# Mutating a nanobody against ferrous iron transport protein A

The target is ferrous iron transport protein A from Ruminococcus flavefaciens.

Target sequence: MNYHIPMCTLDEGQLGEVVGISLNGHIRSRLADLGLIQGCRVKCLQKSFGGDIAAYLICGAVIAVRKCDAARVSCRII

Starting nanobody, numbered sequentially: QVQLQESGGGLVQAGGSLRLSCAASERLSGLSAVGWFRQAPGREREFLAQISISTGLTYYAESVKDRTTISRDNAKNTVYLEMNNLNADDTGIYFCAARRPGYSASEPSYTYWGQGTQVTVSS

Co-folded model of the target and the binder:
Amino acid sequence: MNYHIPMCTLDEGQLGEVVGISLNGHIRSRLADLGLIQGCRVKCLQKSFGGDIAAYLICGAVIAVRKCDAARVSCRII
Amino acid sequence: QVQLQESGGGLVQAGGSLRLSCAASERLSGLSAVGWFRQAPGREREFLAQISISTGLTYYAESVKDRTTISRDNAKNTVYLEMNNLNADDTGIYFCAARRPGYSASEPSYTYWGQGTQVTVSS
């Protein structure tokens, strides 16, 4: 069964593969420079209390991404 | 094995609203999340919304977040989807799905799915 979910909905410890990014402008470019591009694997490491920001493992680096930005990154769970 | 049963689908006028129910066969506290998806013919199943059971936090697809609400009633083991200002592109089969508390890439994601309920939006 084929479906995609926003990166922000990954549970702590869950791995996803990026299938699309609808972010624009500077934030898209900055995250892409850190390896957040289509086809990369991401792992949700820890979510803040309240869920407004989370740490993700992206290409070997730990990157904090806001919920609003992570919502614009589409994943399939792997 | 949790069973999910959707209800509340049917024919709706454009500009109108829908309210769908997803009844779970067990307490919601045994689940980590409940979500709603939809599928139009010939298209991939599209994520709409998720509620994380332990935290109560909600998540929405960007395309529908301004007109969609997911909520729950723990006493009834039921999760709801409300969507306003419907248009023809909202026509499709709406699925409830659930995740158990789990871990890592080898654990299941959305493993439990309802049968779906048809929503048809007329102009």
């Amino acid at each position: 069964m084929n479906y995609h979910i926003p990166m922000c909905t990954l549970d702590e410890g869950q791995l996803g593969e990026v299938v699309g990014i609808s972010l624009n402008g500077h934030i898209r470019s900055r995250l892409a420079d850190l390896g957040l591009i289509q086809g990369c694997r991401v792992k949700c490491l820890q979510k803040s209390f309240g869920g407004d920001i989370a740490a993700y493992l992206i290409c070997g680096a730990v990157i904090a991404v806001r919920k609003c930005d992570a919502a614009r990154v589409s994943c399939r769970i792997i | 094995q949790v069973q999910l049963q959707e209800s509340g689908g049917g024919l709706v006028q454009a500009g109108g609203s829908l309210r769908l129910s997803c009844a779970a066969s067990e307490r919601l506290s045994g689940l980590s999340a409940v979500g709603w998806f939809r599928q139009a013919p010939g298209r991939e199943r599209e994520f709409l919304a998720q509620i994380s059971i332990s935290t109560g936090l909600t998540y929405y697809a960007e395309s529908v977040k301004d007109r969609t609400t997911i909520s729950r009633d723990n006493a009834k083991n039921t999760v709801y989807l409300e969507m306003n200002n419907l248009n023809a592109d909202d026509t499709g089969i709406y699925f409830c799905a659930a995740r158990r508390p789990g871990y890592s890439a080898s654990e299941p994601s959305y493993t439990y799915w309802g049968q779906g309920t048809q929503v048809t939006v007329s102009s």

All structures and binding effects described here were computed, not measured.

## The CDR loops around the target's Thr9

The first mutant combined R99H and A105I in CDR3, and predicted binding was much weaker. The binder's Arg99 had formed a salt bridge with the target's Asp11 and hydrogen bonds to Gln14 and the Thr9 backbone, while Ala105 only grazed Gly13 and Ile78. Histidine, shorter and mostly neutral, may not sustain that network, but no reliable complex emerged to show it.

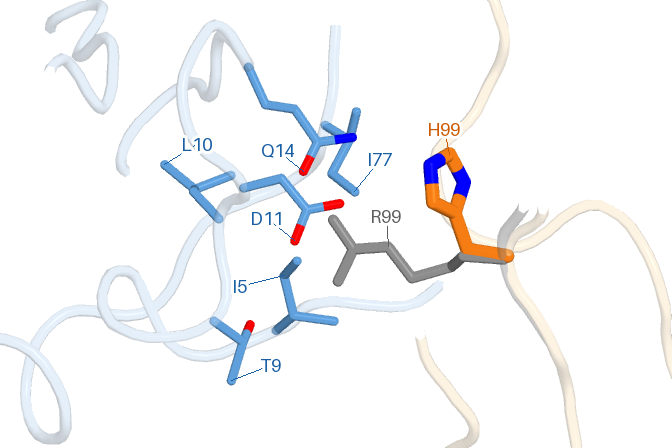
R99H overlaid on the parent pose near Thr9, Asp11 and Gln14, with the old side chain gray, the new one orange and target residues blue. Only one of the repeated predictions is pictured each time, with dashes for its possible hydrogen bonds; the text goes by what most predictions agree on, which may be fewer bonds.

Q50L with A105L was predicted to weaken binding greatly. Gln50, in CDR2, had rested against the target's Thr9. Leucine there removed a polar group, and leucine at 105 added bulk. With the placement uncertain, neither could be singled out.

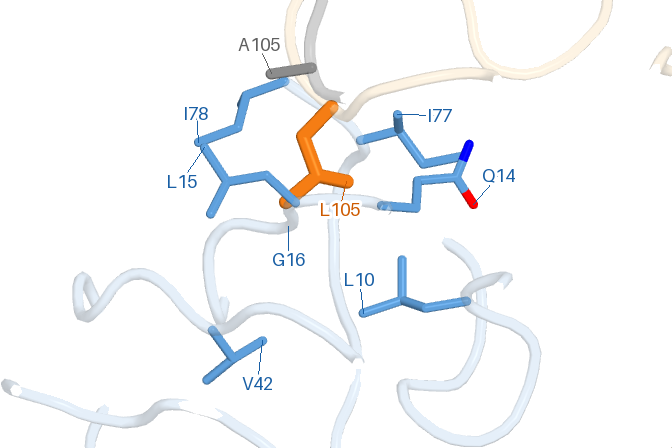
A105L overlaid on the parent pose near the target's Gln14, Ile77 and Ile78.

Pairing Y59R with S104P gave a large predicted loss and no dependable pose. The binder's Tyr59 had lain against the target's Cys8, Thr9 and Lys67, whereas Ser104 had no lasting contact. Arginine may have been repelled by Lys67, or proline may have distorted CDR3.

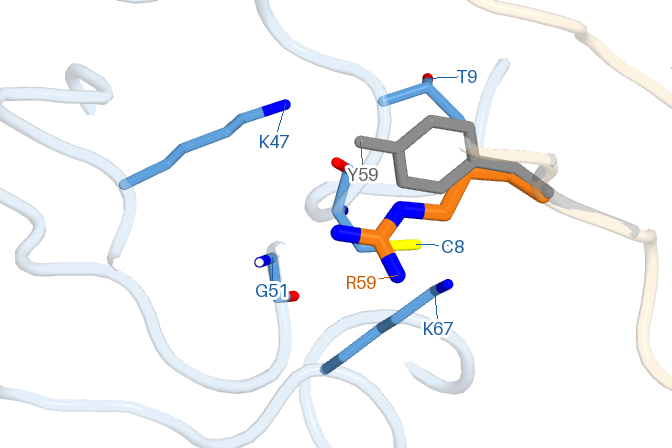
Y59R overlaid on the parent pose near the target's Cys8, Thr9 and Lys67.

## The target's N-terminal stretch and the loops facing it

The Y59F and Y110H mutant was predicted to bind far more weakly. Tyr110, in CDR3, had leaned on the target's Tyr3 and shared a backbone hydrogen bond with it. Histidine offered a smaller ring, and phenylalanine at 59 lacked a hydroxyl. The modelled complex was too uncertain to say which mattered.

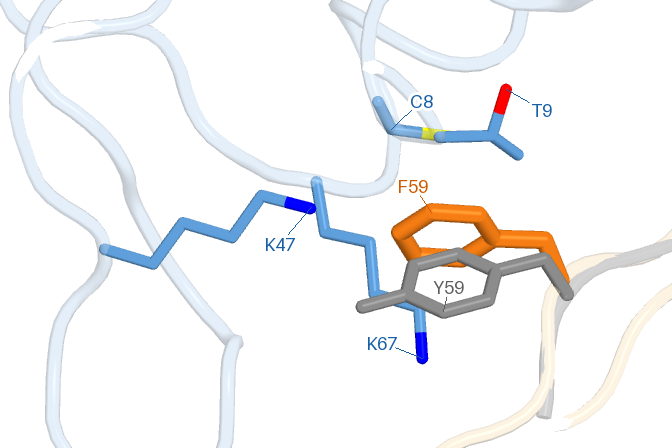
Y59F overlaid on the parent pose near the target's Cys8, Thr9, Lys47 and Lys67.

With L57I and Y110V, predicted binding was much weaker, and the nanobody found no convincing position. Its Leu57 had contacted the target's Gly50, and isoleucine kept the same size. Valine was the bigger change, removing the ring that met the target's Tyr3.

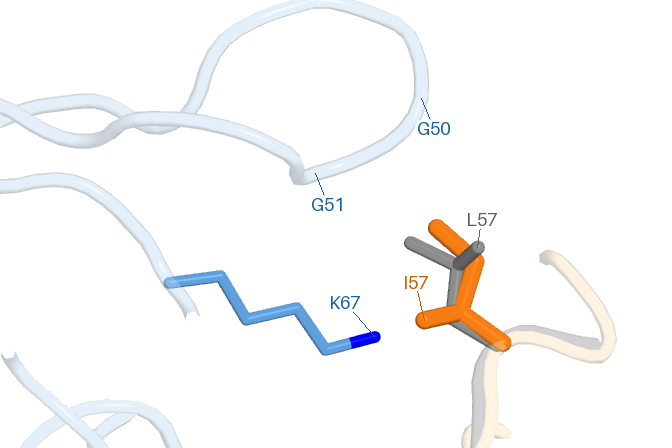
L57I overlaid on the parent pose near the target's Gly50, Gly51 and Lys67.

Q50S plus R99Y brought a large predicted loss. Serine shortened the side chain beside the target's Thr9, and tyrosine could not form a salt bridge with Asp11. Either could explain why the pose became unreliable.

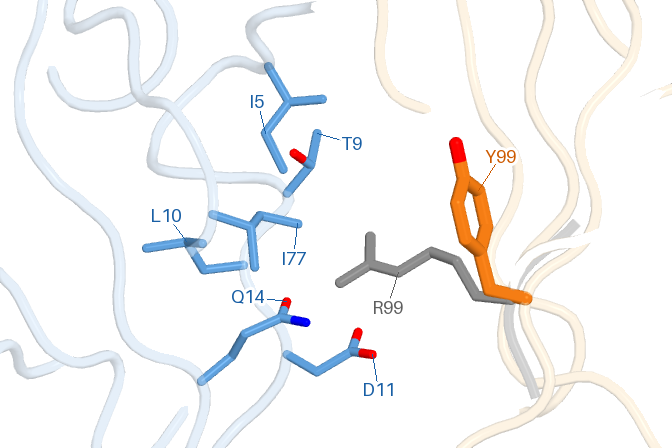
R99Y overlaid on the parent pose near the target's Thr9, Asp11 and Gln14.

Together, Y103I and Y110E were predicted to weaken binding severely, leaving no trustworthy complex. The binder's Tyr103 had made no persistent contact, though it might support CDR3. Glutamate at 110 replaced a ring with a charge, probably a poor partner for the target's Tyr3.

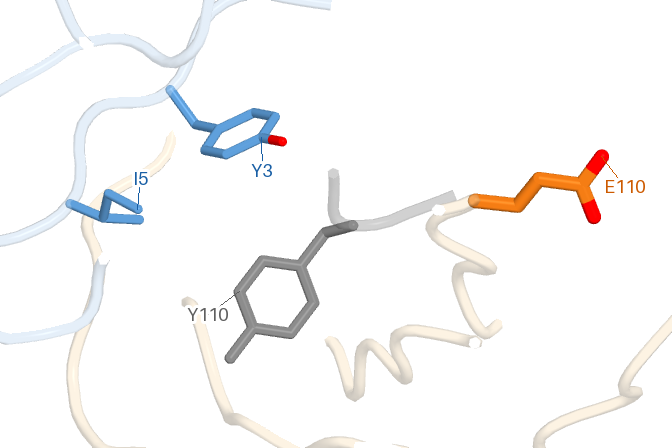
Y110E overlaid on the parent pose near the target's Tyr3 and Ile5.

## Around the target's Asp11, Gly13 and Tyr3

For P101R with A105T, predicted binding was weaker. Neither proline nor arginine at 101 held a contact with the target, while Thr105 sat more firmly against its Gly13 than alanine had. These contacts did not explain the loss, although removing proline might have loosened CDR3.

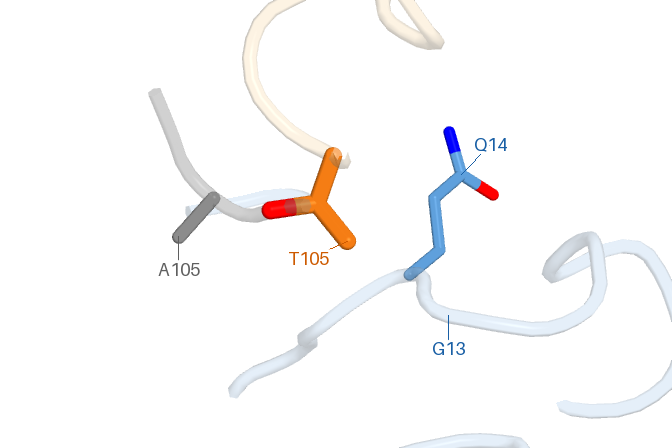
A105T beside the target's Gly13 and Gln14, with the parent overlaid on the new pose.

The mutant carrying S32L and Y110P was predicted to bind much more weakly, with no settled pose. Ser32, in CDR1, had just brushed the target's Asp11, an unpromising neighbour for leucine. Proline at 110 removed both the aromatic ring and the backbone NH, potentially disrupting the pairing with the target's Tyr3.

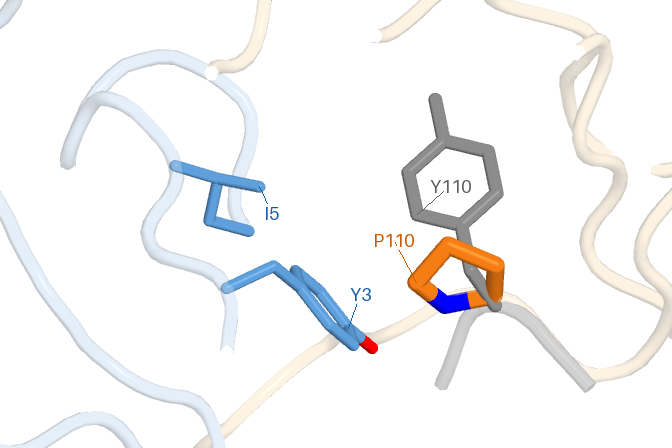
Y110P overlaid on the parent pose near the target's Tyr3 and Ile5.

Combining T58D and R99N produced a large predicted loss. The binder's Thr58 had made a backbone hydrogen bond with the target's Lys67, which aspartate could in principle retain. Asparagine lacked arginine's reach and charge toward Asp11, but the uncertain pose left the cause open.

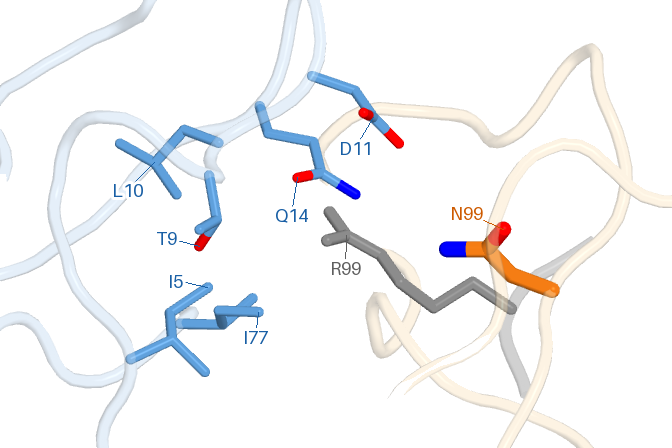
R99N near the target's Thr9, Asp11 and Gln14.

Y103F and Y110F made predicted binding far weaker, again without a credible complex. Each removed only a hydroxyl, so the ring facing the target's Tyr3 remained available. The parent's contacts offered no clear explanation.

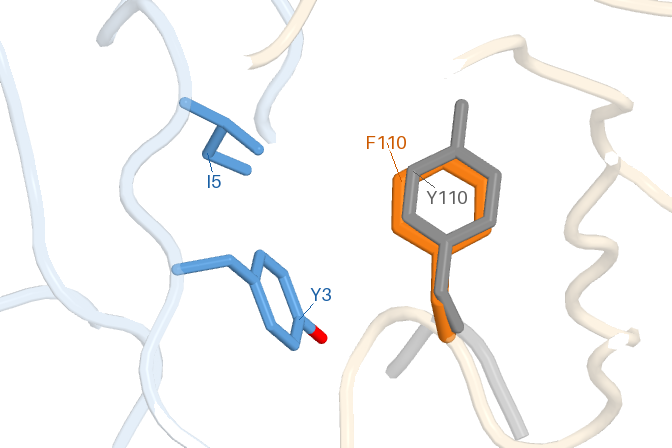
Y110F near the target's Tyr3 and Ile5.

## CDR2 at the target's Gly50 and CDR3 at its Gln14

L57I alone left predicted binding essentially unchanged, and the parent sequence was kept. Isoleucine met the target's Gly50 as leucine had. This pointed to Y110V as the likely source of the loss when the two were combined.

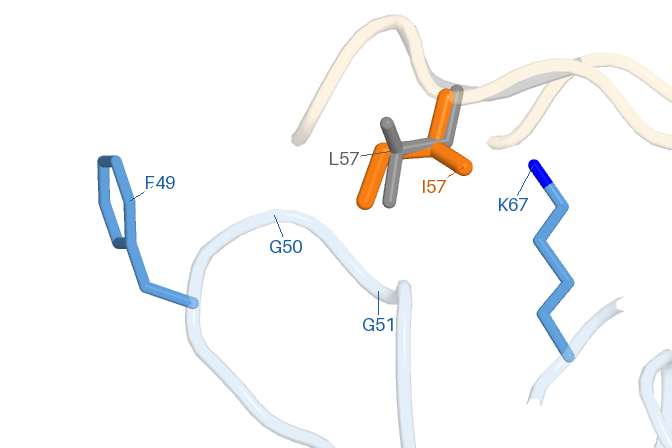
L57I near the target's Phe49, Gly50 and Gly51.

E107S was predicted to strengthen binding, and this mutant became the parent sequence. Glu107 had no stable contact, whereas serine nestled against the target's Gln14. A small, neutral side chain may fit this strand better, and it also removed a negative charge from the loop that engages the target's Asp11.

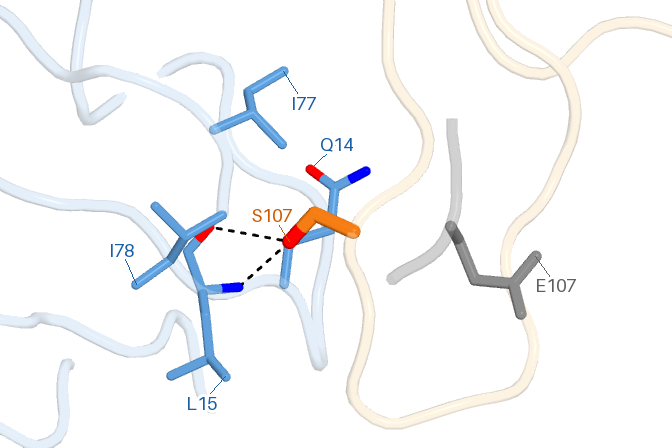
E107S near the target's Gln14, Ile77 and Ile78, with the parent overlaid on the new pose.

Adding T58S and Y59W made predicted binding much weaker and the pose unreliable. In the new parent, Tyr59 also hydrogen-bonded to the target's Lys47. Tryptophan, larger and without that hydroxyl, may not have fitted, though serine could also have unsettled the backbone bond to Lys67.

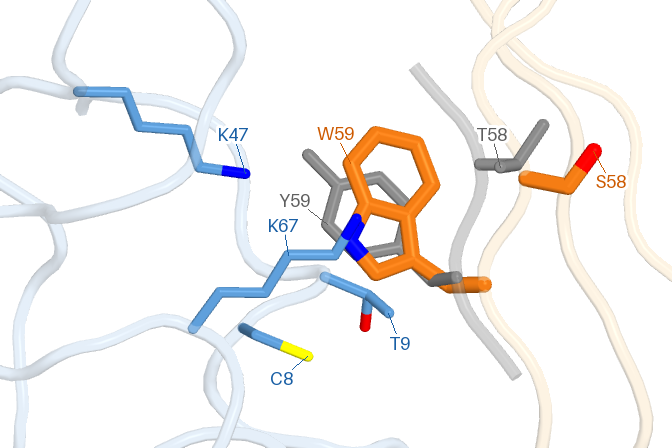
Y59W and T58S near the target's Cys8, Thr9, Lys47 and Lys67.

L57N with S109G gave a predicted gain, and both entered the parent sequence. Asn57 only skimmed the target's Gly50 and Gly51, a lighter contact than leucine's. Gly109, like the serine it replaced, was marginally in touch with Tyr3 and Ile77. The contacts did not account for the gain, though glycine might have let CDR3 relax.

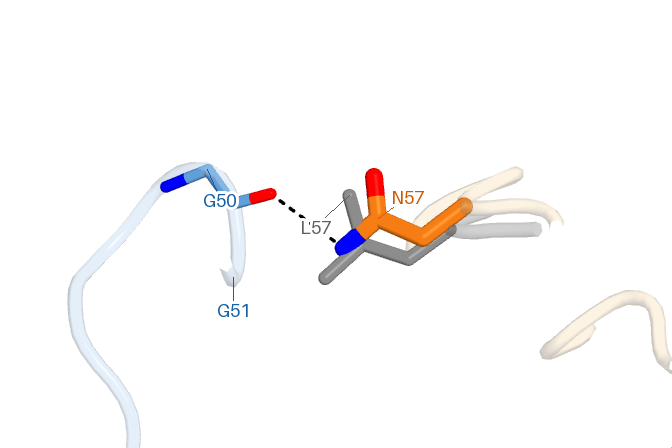
L57N near the target's Gly50 and Gly51.

The mutant with N57L and R99K was predicted to bind more tightly, and it became the parent sequence. Leucine regained its contact with the target's Gly50. Lysine preserved the salt bridge to Asp11 and both hydrogen bonds, and the binder's Ser32 gained a hydrogen bond to Asp11. Unlike histidine, tyrosine and asparagine, lysine kept a long, positively charged side chain, which may be what this site needs. The two mutations' contributions could not be separated.

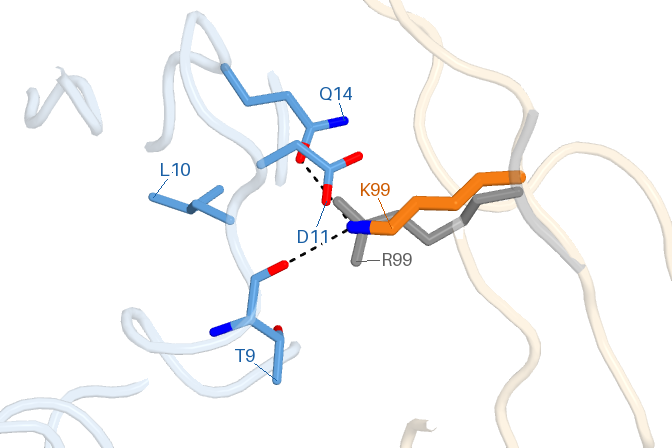
R99K near the target's Thr9, Asp11 and Gln14.

## The whole interface

The best design carried R99K, E107S and S109G. It was predicted to bind much more tightly than the starting nanobody, with a confidently modelled interface.

Final sequence: QVQLQESGGGLVQAGGSLRLSCAASERLSGLSAVGWFRQAPGREREFLAQISISTGLTYYAESVKDRTTISRDNAKNTVYLEMNNLNADDTGIYFCAAKRPGYSASSPGYTYWGQGTQVTVSS

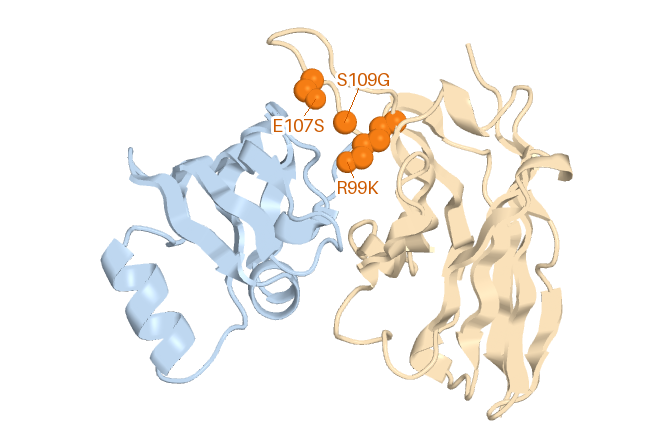
The final complex, with the target pale blue, the binder pale orange and the side chains that differ from the start as orange spheres.

The predictions favor a long, positive side chain at binder position 99, reaching the target's Thr9, Asp11 and Gln14. Small polar residues complete that patch: Ser32 bonds to Asp11, and Ser107 to Gln14. They also favor keeping Tyr110 against the target's Tyr3 and Ile5, and Tyr59 against Cys8, Thr9, Lys47 and Lys67, supported by Gln50 and the Thr58 backbone. Position 57 appears tolerant, and glycine is compatible with 109.

The framework matters to the modelled interface too, although it was never mutated. Phe37, Arg45, Phe47 and Trp113 cover the target's Met1, Tyr3, Ile5 and Pro6, and Glu62 forms a salt bridge with the target's Arg72.

The predictions argue against removing the charge at 99, replacing Tyr59 or Tyr110 even with another aromatic residue, swapping Gln50 or Thr58, or enlarging Ala105. Each of those changes came paired with another mutation, so they are cautions rather than isolated effects.